User: A glutamate on one helix of my target sits among an isoleucine, a lysine and a methionine from my minibinder. The target is a Streptomyces TIGR04222 domain-containing membrane protein.

Target: MTRSWGRRRDEDADGALDRYAYAFLAGGRRRVVESVVVTLTEQGVLSLRATRLRPTGEVQSAHAVEHAVIAACPRSKRVQEVIDAVGCSQPLDDIARRLVCLGLLSGRRQRTTRSGRRLLAAAASEGSLPR

Starting binder: MKIKGLFLYNREDKYASKKEIRLAEKIFKELGLNEKDYESLYVINKKSGDVMVFLFDKNGLIKPDLSEEQKKRISKLVDEAFQ

Advisor: That is target Glu42, which faces the binder's sheet. Every structure and change in binding here is a prediction, not a measurement. Each mutant is compared with the baseline, the best design so far.

User: Binder Leu6 grazes target Leu129, Tyr15 rests on target Thr112 and Arg117, and Lys46 salt-bridges target Glu42. How would Leu6Met+Tyr15Lys+Lys46Arg fare?

Advisor: Likely worse than the baseline, with no reliable pose. Lys15 may be repelled by target Arg117, though the substitutions cannot be separated.

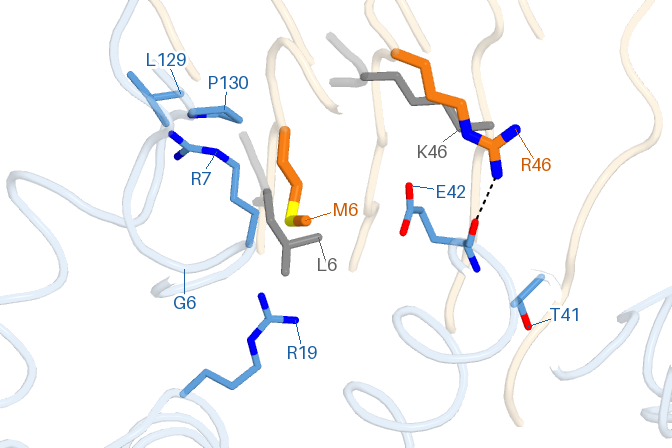
Leu6Met+Lys46Arg near target Glu42 and Leu129, with old side chains gray, new ones orange and target residues blue. Dashes in these pictures mark polar contacts in a single prediction; the text follows the consensus of the predictions, so the two can differ.

User: Can Leu6Val+Lys47Ala+Phe54His out-bind the baseline? Binder Lys47 has no steady partner, while Phe54 covers target Val38 and Thr41.

Advisor: No, it is predicted to fall short, and its placement is uncertain. Histidine may be too small and polar for that patch.

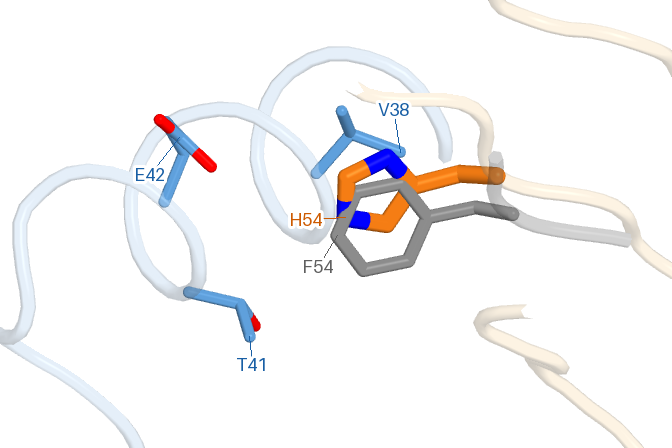
Phe54His beside target Val38, Thr41 and Glu42.

User: Binder Met52 leans on target Glu42. Does Met52Leu+Phe54Arg hold on as well as before?

Advisor: No, it is expected to hold less well, and no clear pose emerges. A charge over nonpolar target Val38 could be costly.

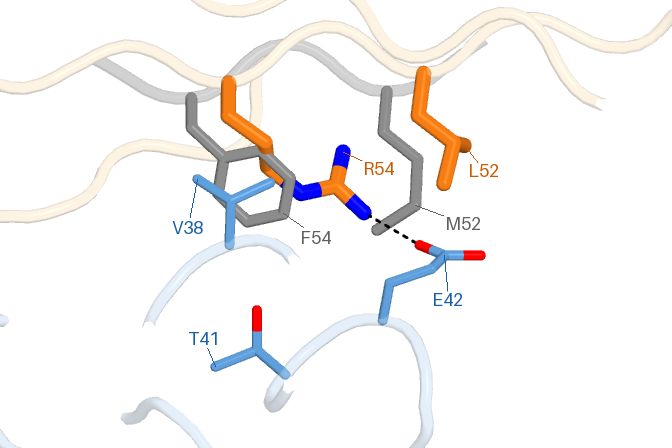
Met52Leu+Phe54Arg beside target Val38, Thr41 and Glu42.

User: Does Lys46Gly+Lys47Tyr+Phe54Gln, which changes partners of those same target residues, Val38, Thr41 and Glu42, strengthen binding?

Advisor: No, predicted binding weakens, without a dependable pose. Losing both the salt bridge and the ring at binder position 54 is a plausible cause.

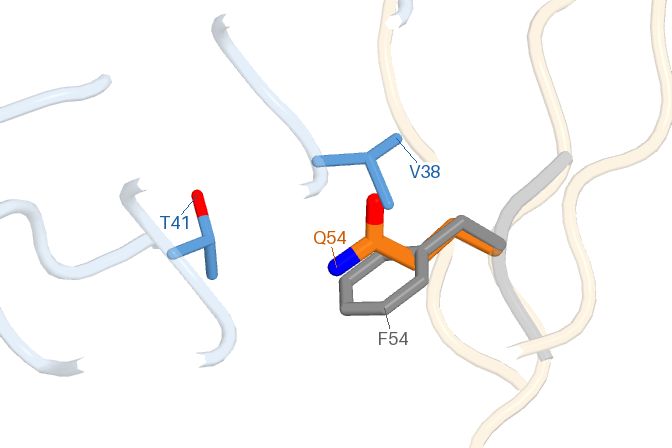
Phe54Gln laid onto the earlier pose, by target Val38 and Thr41.

User: How would Leu6Met+Asn45Glu fare? Binder Leu6 only skims target Leu129, and Asn45 makes no lasting contact.

Advisor: Likely better, and it becomes the baseline. The pose shifts, Met6 brushes target Trp5 and Thr39, and binder Ser40 meets target Arg31. Glu45 has no steady partner, so the contacts hardly explain the gain.

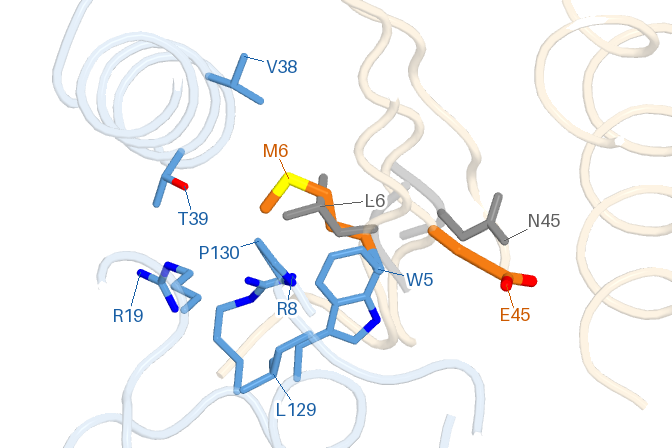
Leu6Met+Asn45Glu with target Trp5, Thr39 and Leu129.

User: Binder Ile3 now touches target Arg8 and, like Met52, target Glu42. Binder Tyr42 hydrogen-bonds to target Glu34 and the Arg31 backbone while covering Ser35 and Val38. Can Ile3Leu+Tyr42Asn+Met52Arg out-bind the baseline?

Advisor: No, it is predicted to fall far short, with no trustworthy pose. Asparagine probably cannot replace tyrosine's combination of reach and packing.

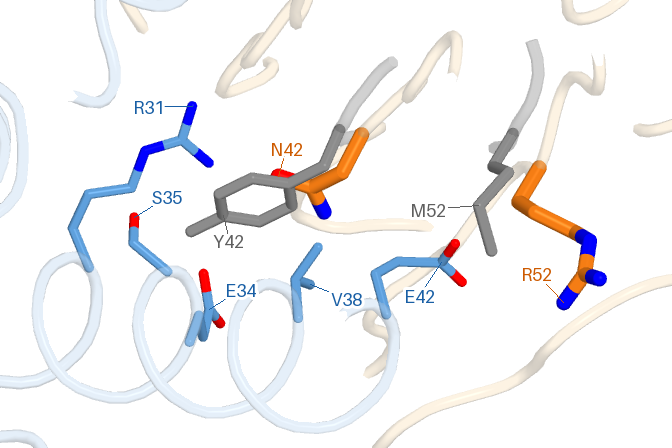
Tyr42Asn+Met52Arg with target Arg31, Glu34, Val38 and Glu42.

User: Does Asn10Asp+Lys19Glu+Ser40Leu hold on as well? The original residues hydrogen-bond, respectively, to target Arg31, the Ser125 backbone and Glu34.

Advisor: No, its computed hold is far weaker, and its position is unresolved. None of the new side chains normally donates a hydrogen bond, which may undo those links.

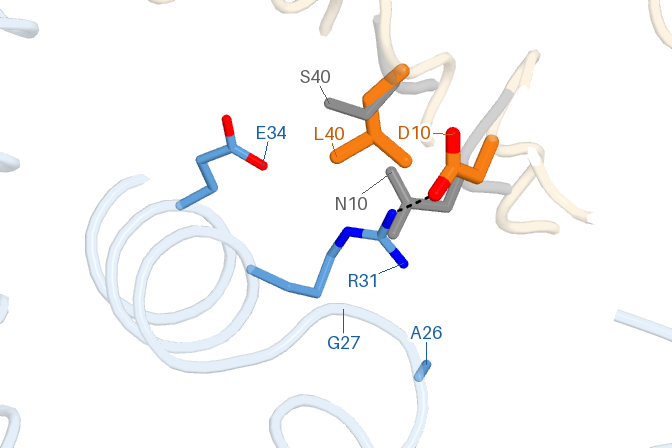
Asn10Asp+Ser40Leu near target Arg31 and Glu34.

User: Binder Met1 grazes target Arg8 and Asp10, and Tyr15 lies against target Thr112, Arg117 and Leu120. Does Met1Val+Tyr15Trp strengthen binding?

Advisor: No, modelled binding gets weaker. Trp15 keeps only target Arg117, Val1 has no steady contact, and binder Ser40 leaves target Arg31. The larger ring seems to fit less well.

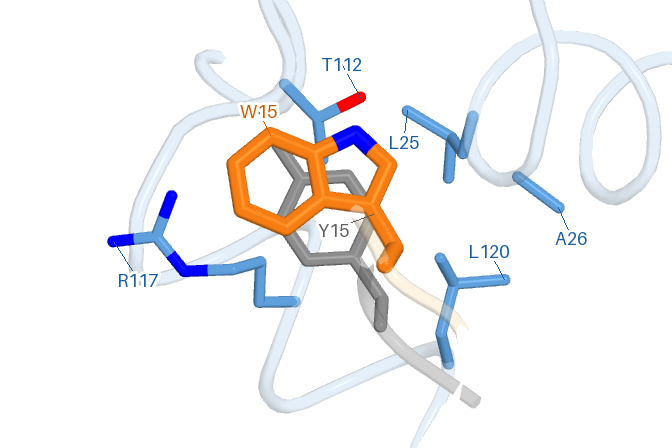
Tyr15Trp among target Thr112, Arg117 and Leu120.

User: Binder Leu8, on the first strand, presses against target Ala23. How would Leu8Ala fare?

Advisor: Likely far better, and this single substitution is carried forward. Ala8 sits against target Arg31, which gains a salt bridge to binder Asp13. A smaller side chain probably lets the sheet settle around that arginine. This apparently outweighs lost packing at binder Ser40 and Phe82, and binder Lys14 nearing the like charge of target Arg111.

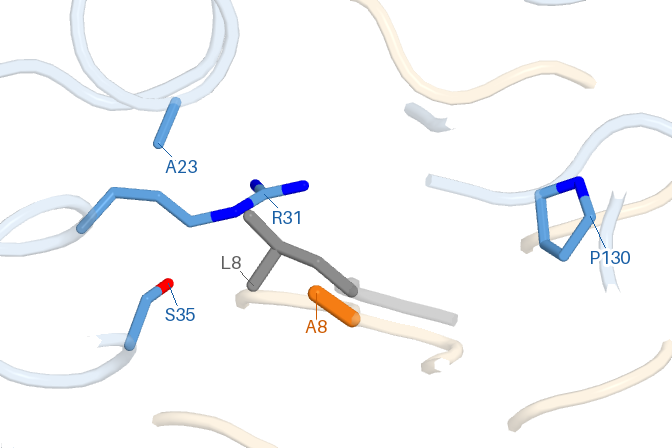
Leu8Ala with target Ala23 and Arg31.

User: Can Asp13Asn+Phe54Tyr+Lys76Glu out-bind that baseline? Binder Asp13 pairs with target Arg31, Phe54 covers target Val38 and Thr41, and Lys76 has no steady partner.

Advisor: Yes, by prediction it can, and it becomes the baseline. Tyr54 keeps the ring's packing and hydrogen-bonds to target Glu42, which also gains a salt bridge from binder Lys63. Asn13 bonds to the target's Ala26 backbone. Binder Lys14 no longer sits near target Arg111, though packing against target Trp5 is lost. The added hydroxyl plausibly helps, but no substitution earns sole credit.

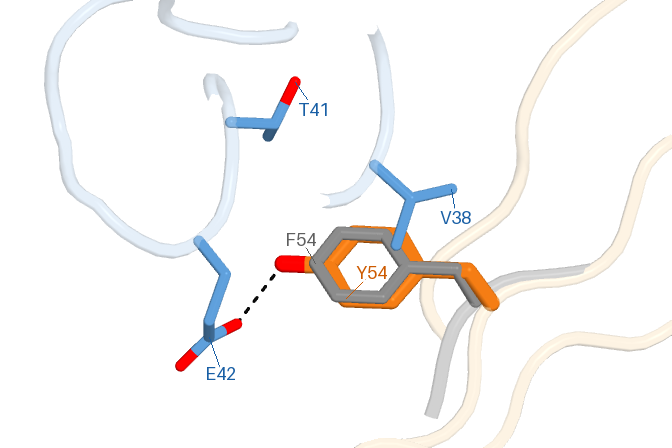
Phe54Tyr beside target Val38, Thr41 and Glu42.

User: Binder Gly5 skims target Arg131, and Met52 still meets target Glu42. Does Gly5Trp+Met52Asn hold on as well?

Advisor: Yes, about as well in the predictions, so the baseline stays. Trp5 still only skims target Arg131. Asn52 hydrogen-bonds to target Glu42, perhaps offsetting losses such as binder Lys63's salt bridge.

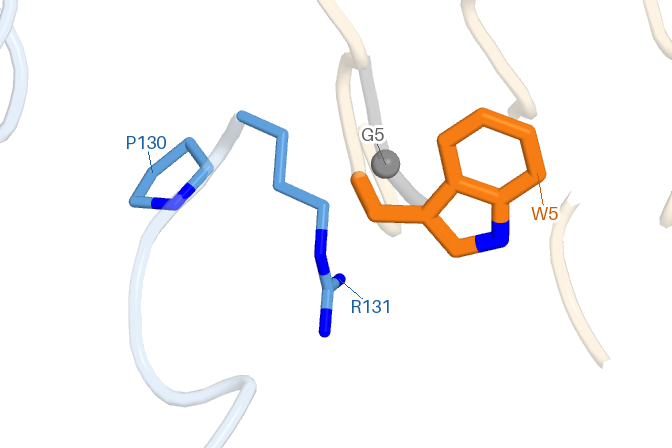
Gly5Trp near target Pro130 and Arg131.

User: Does Glu39Gln+Met52His strengthen binding? Binder Glu39 salt-bridges target Arg30, while Met52 lies on target Glu42.

Advisor: No, predicted binding stays roughly where it is. Both new residues hydrogen-bond to those same partners, while binder Ala8 and Lys63 lose their contacts. The exchanges may cancel.

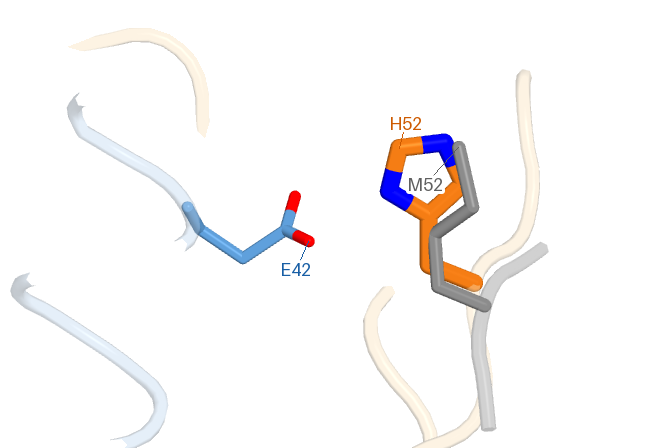
Met52His beside target Glu42.

User: Binder Ala8 touches target Arg31, and Asn10 hydrogen-bonds to target Arg31 and Glu34. How would Ala8Leu+Asn10Ser fare?

Advisor: Likely worse. Leu8 reaches target Ala23 again, the pose shifts, and Ser10 bonds to target Arg31 but not Glu34. Binder Asn13 also loses its hydrogen bond. This fits a preference for a small residue at binder position 8, although Ser10 may contribute.

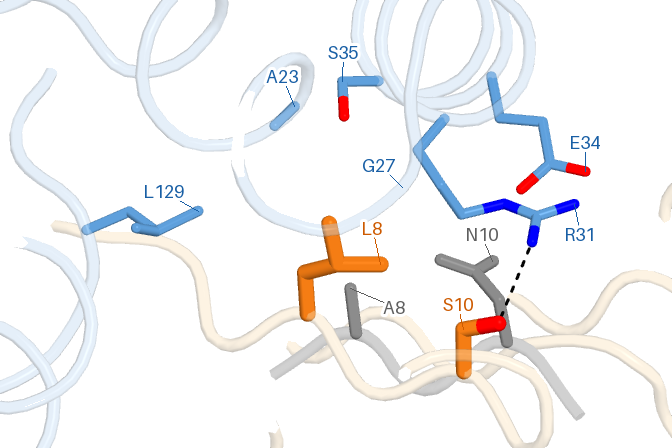
Ala8Leu+Asn10Ser with target Ala23, Arg31 and Glu34.

User: Can Asn13Met+Lys46Tyr+Tyr54Val out-bind the baseline? Binder Asn13 bonds to target Ala26, and Lys46 and Tyr54 both engage target Glu42.

Advisor: No, it is expected to fall far short, with no convincing pose. Removing those polar links along with the ring over target Val38 is probably too much.

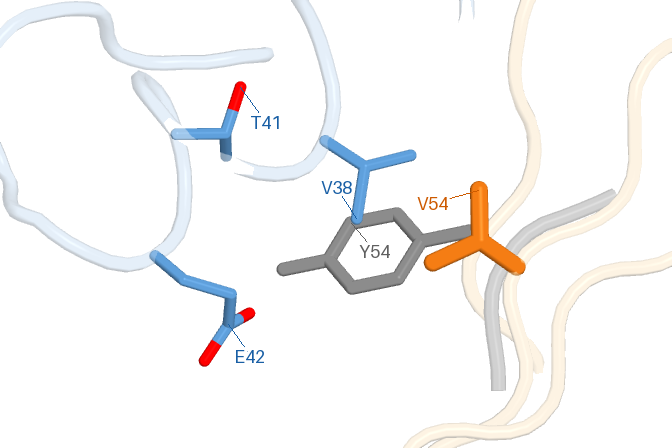
Tyr54Val beside target Val38, Thr41 and Glu42.

User: Binder Tyr42 spans target Glu34, Ser35 and Val38; Ile44 meets target Val38 and Glu42; Leu61 meets target Leu48 and Val79. Does Tyr42Asn+Ile44Phe+Leu61Met hold on as well?

Advisor: No, its modelled hold is much weaker. In a shifted pose, Asn42 bonds to target Arg31 instead of Glu34, and Phe44 loses target Glu42. Met61 adds target Val37 and Thr41 without rescuing the mutant. Both mutants carrying Tyr42Asn drop sharply, which suggests the tyrosine matters, though neither isolates it.

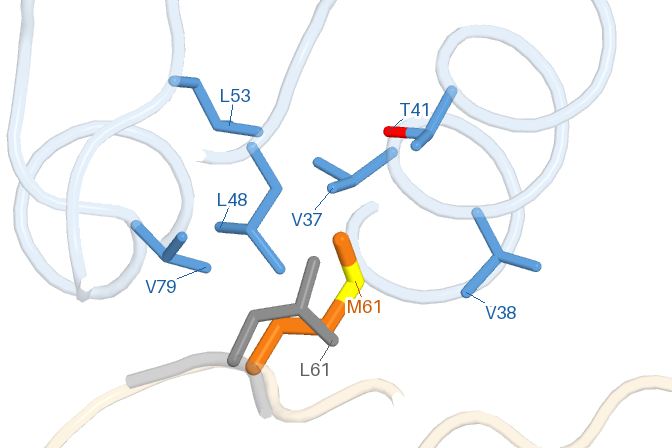
Leu61Met among target Val37, Thr41, Leu48 and Val79.

User: Does Asn13His+Lys46Gln+Met52Leu strengthen binding? Binder Asn13 engages the target's Ala26 backbone, and the others its Glu42.

Advisor: No, computed binding is about unchanged. His13 rests on target Gly27, Gln46 hydrogen-bonds to target Glu42, and Leu52 lies against that glutamate. A neutral donor seems able to stand in for the lysine.

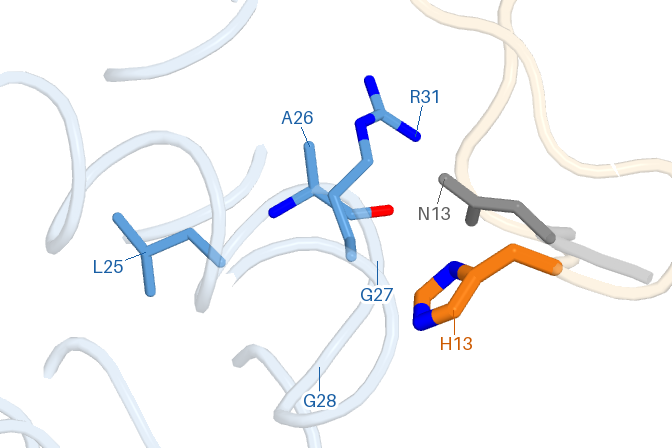
Asn13His near target Ala26 and Gly27.

User: Binder Phe7 lies on target Pro130, and Glu20 brushes target Leu129. How would Phe7Ile+Glu20Met fare?

Advisor: Likely on par with the baseline. Ile7 grazes target Arg131, Met20 packs against it, and binder Tyr42 picks up target Arg31. Contacts at this end of the target appear interchangeable.

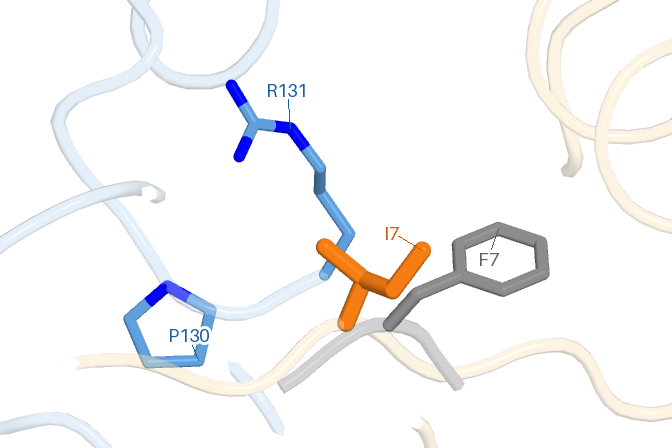
Phe7Ile near target Pro130 and Arg131.

User: Can Met1Thr+Met6Gln+Glu45Tyr out-bind the baseline? Binder Met1 touches target Gln43, Met6 skims the target's helix and tail, and Glu45 grazes target Arg131.

Advisor: No, a tie is predicted. Thr1 and Tyr45 lack steady partners, Gln6 makes only glancing contacts, and binder Ile44 leaves target Glu42. The substituted positions seem peripheral.

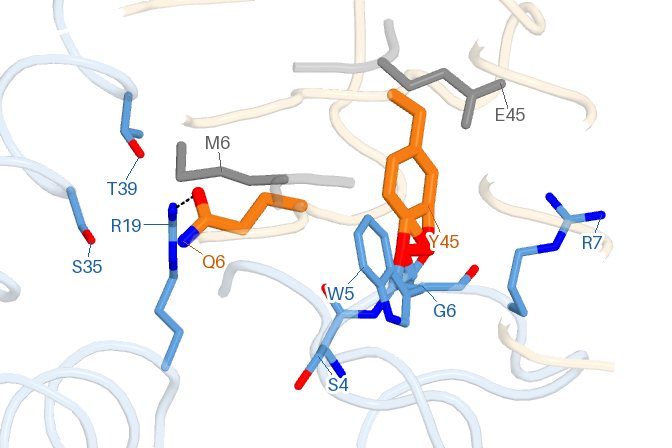
Met6Gln+Glu45Tyr with target Arg19, Ser35 and Thr39.

User: Does Phe7Val+Leu61Glu hold on as well? Binder Phe7 meets target Pro130, and Leu61 nestles against target Leu48 and Val79.

Advisor: No, it is predicted to hold far less well, with no reliable placement. Since binder position 7 tolerates isoleucine, the likelier cause is glutamate's charge against a hydrophobic patch.

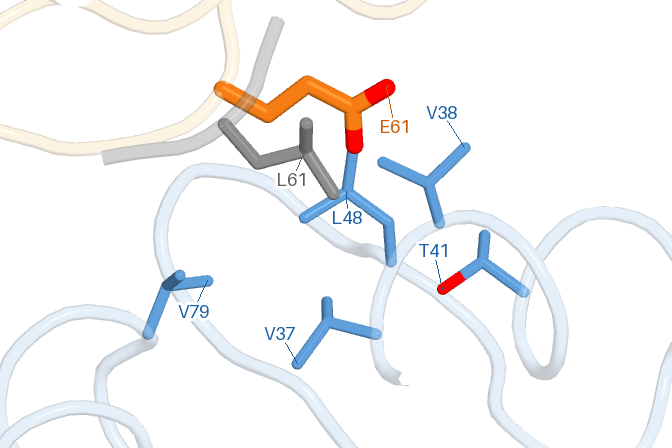
Leu61Glu laid onto the earlier pose, by target Leu48 and Val79.

User: Which design comes out best overall?

Advisor: The one carrying Leu6Met+Leu8Ala+Asp13Asn+Asn45Glu+Phe54Tyr+Lys76Glu. It is predicted to bind far better than the start, with a confidently modelled interface.

Final binder: MKIKGMFAYNRENKYASKKEIRLAEKIFKELGLNEKDYESLYVIEKKSGDVMVYLFDKNGLIKPDLSEEQKKRISELVDEAFQ

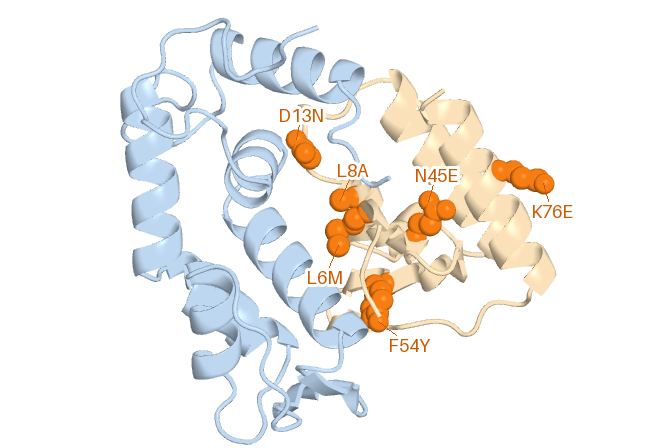
The final complex, with the target pale blue, the binder pale orange and side chains that differ from the start as orange spheres.

User: What does this target want from a binder?

Advisor: The predictions favor a sheet that covers target Val38 with aromatic and aliphatic side chains, here binder Tyr42, Ile44, Tyr54 and Phe56. The tyrosines also offer hydroxyls to target Glu34 and Glu42, and binder Leu61 extends the nonpolar surface to target Leu48 and Val79.

Near target Arg31, they favor a small residue at binder position 8, the only substitution tried alone, with hydrogen-bonding side chains at 10 and 40. Tyrosine appears to suit binder position 15, against target Thr112 and Arg117. Binder positions 13, 39, 46 and 52 allow some variety.

They argue against leucine at binder position 8 and, less directly because those substitutions come in combinations, against shortening Tyr42, putting a charge at 61, or replacing the six-membered ring at 54.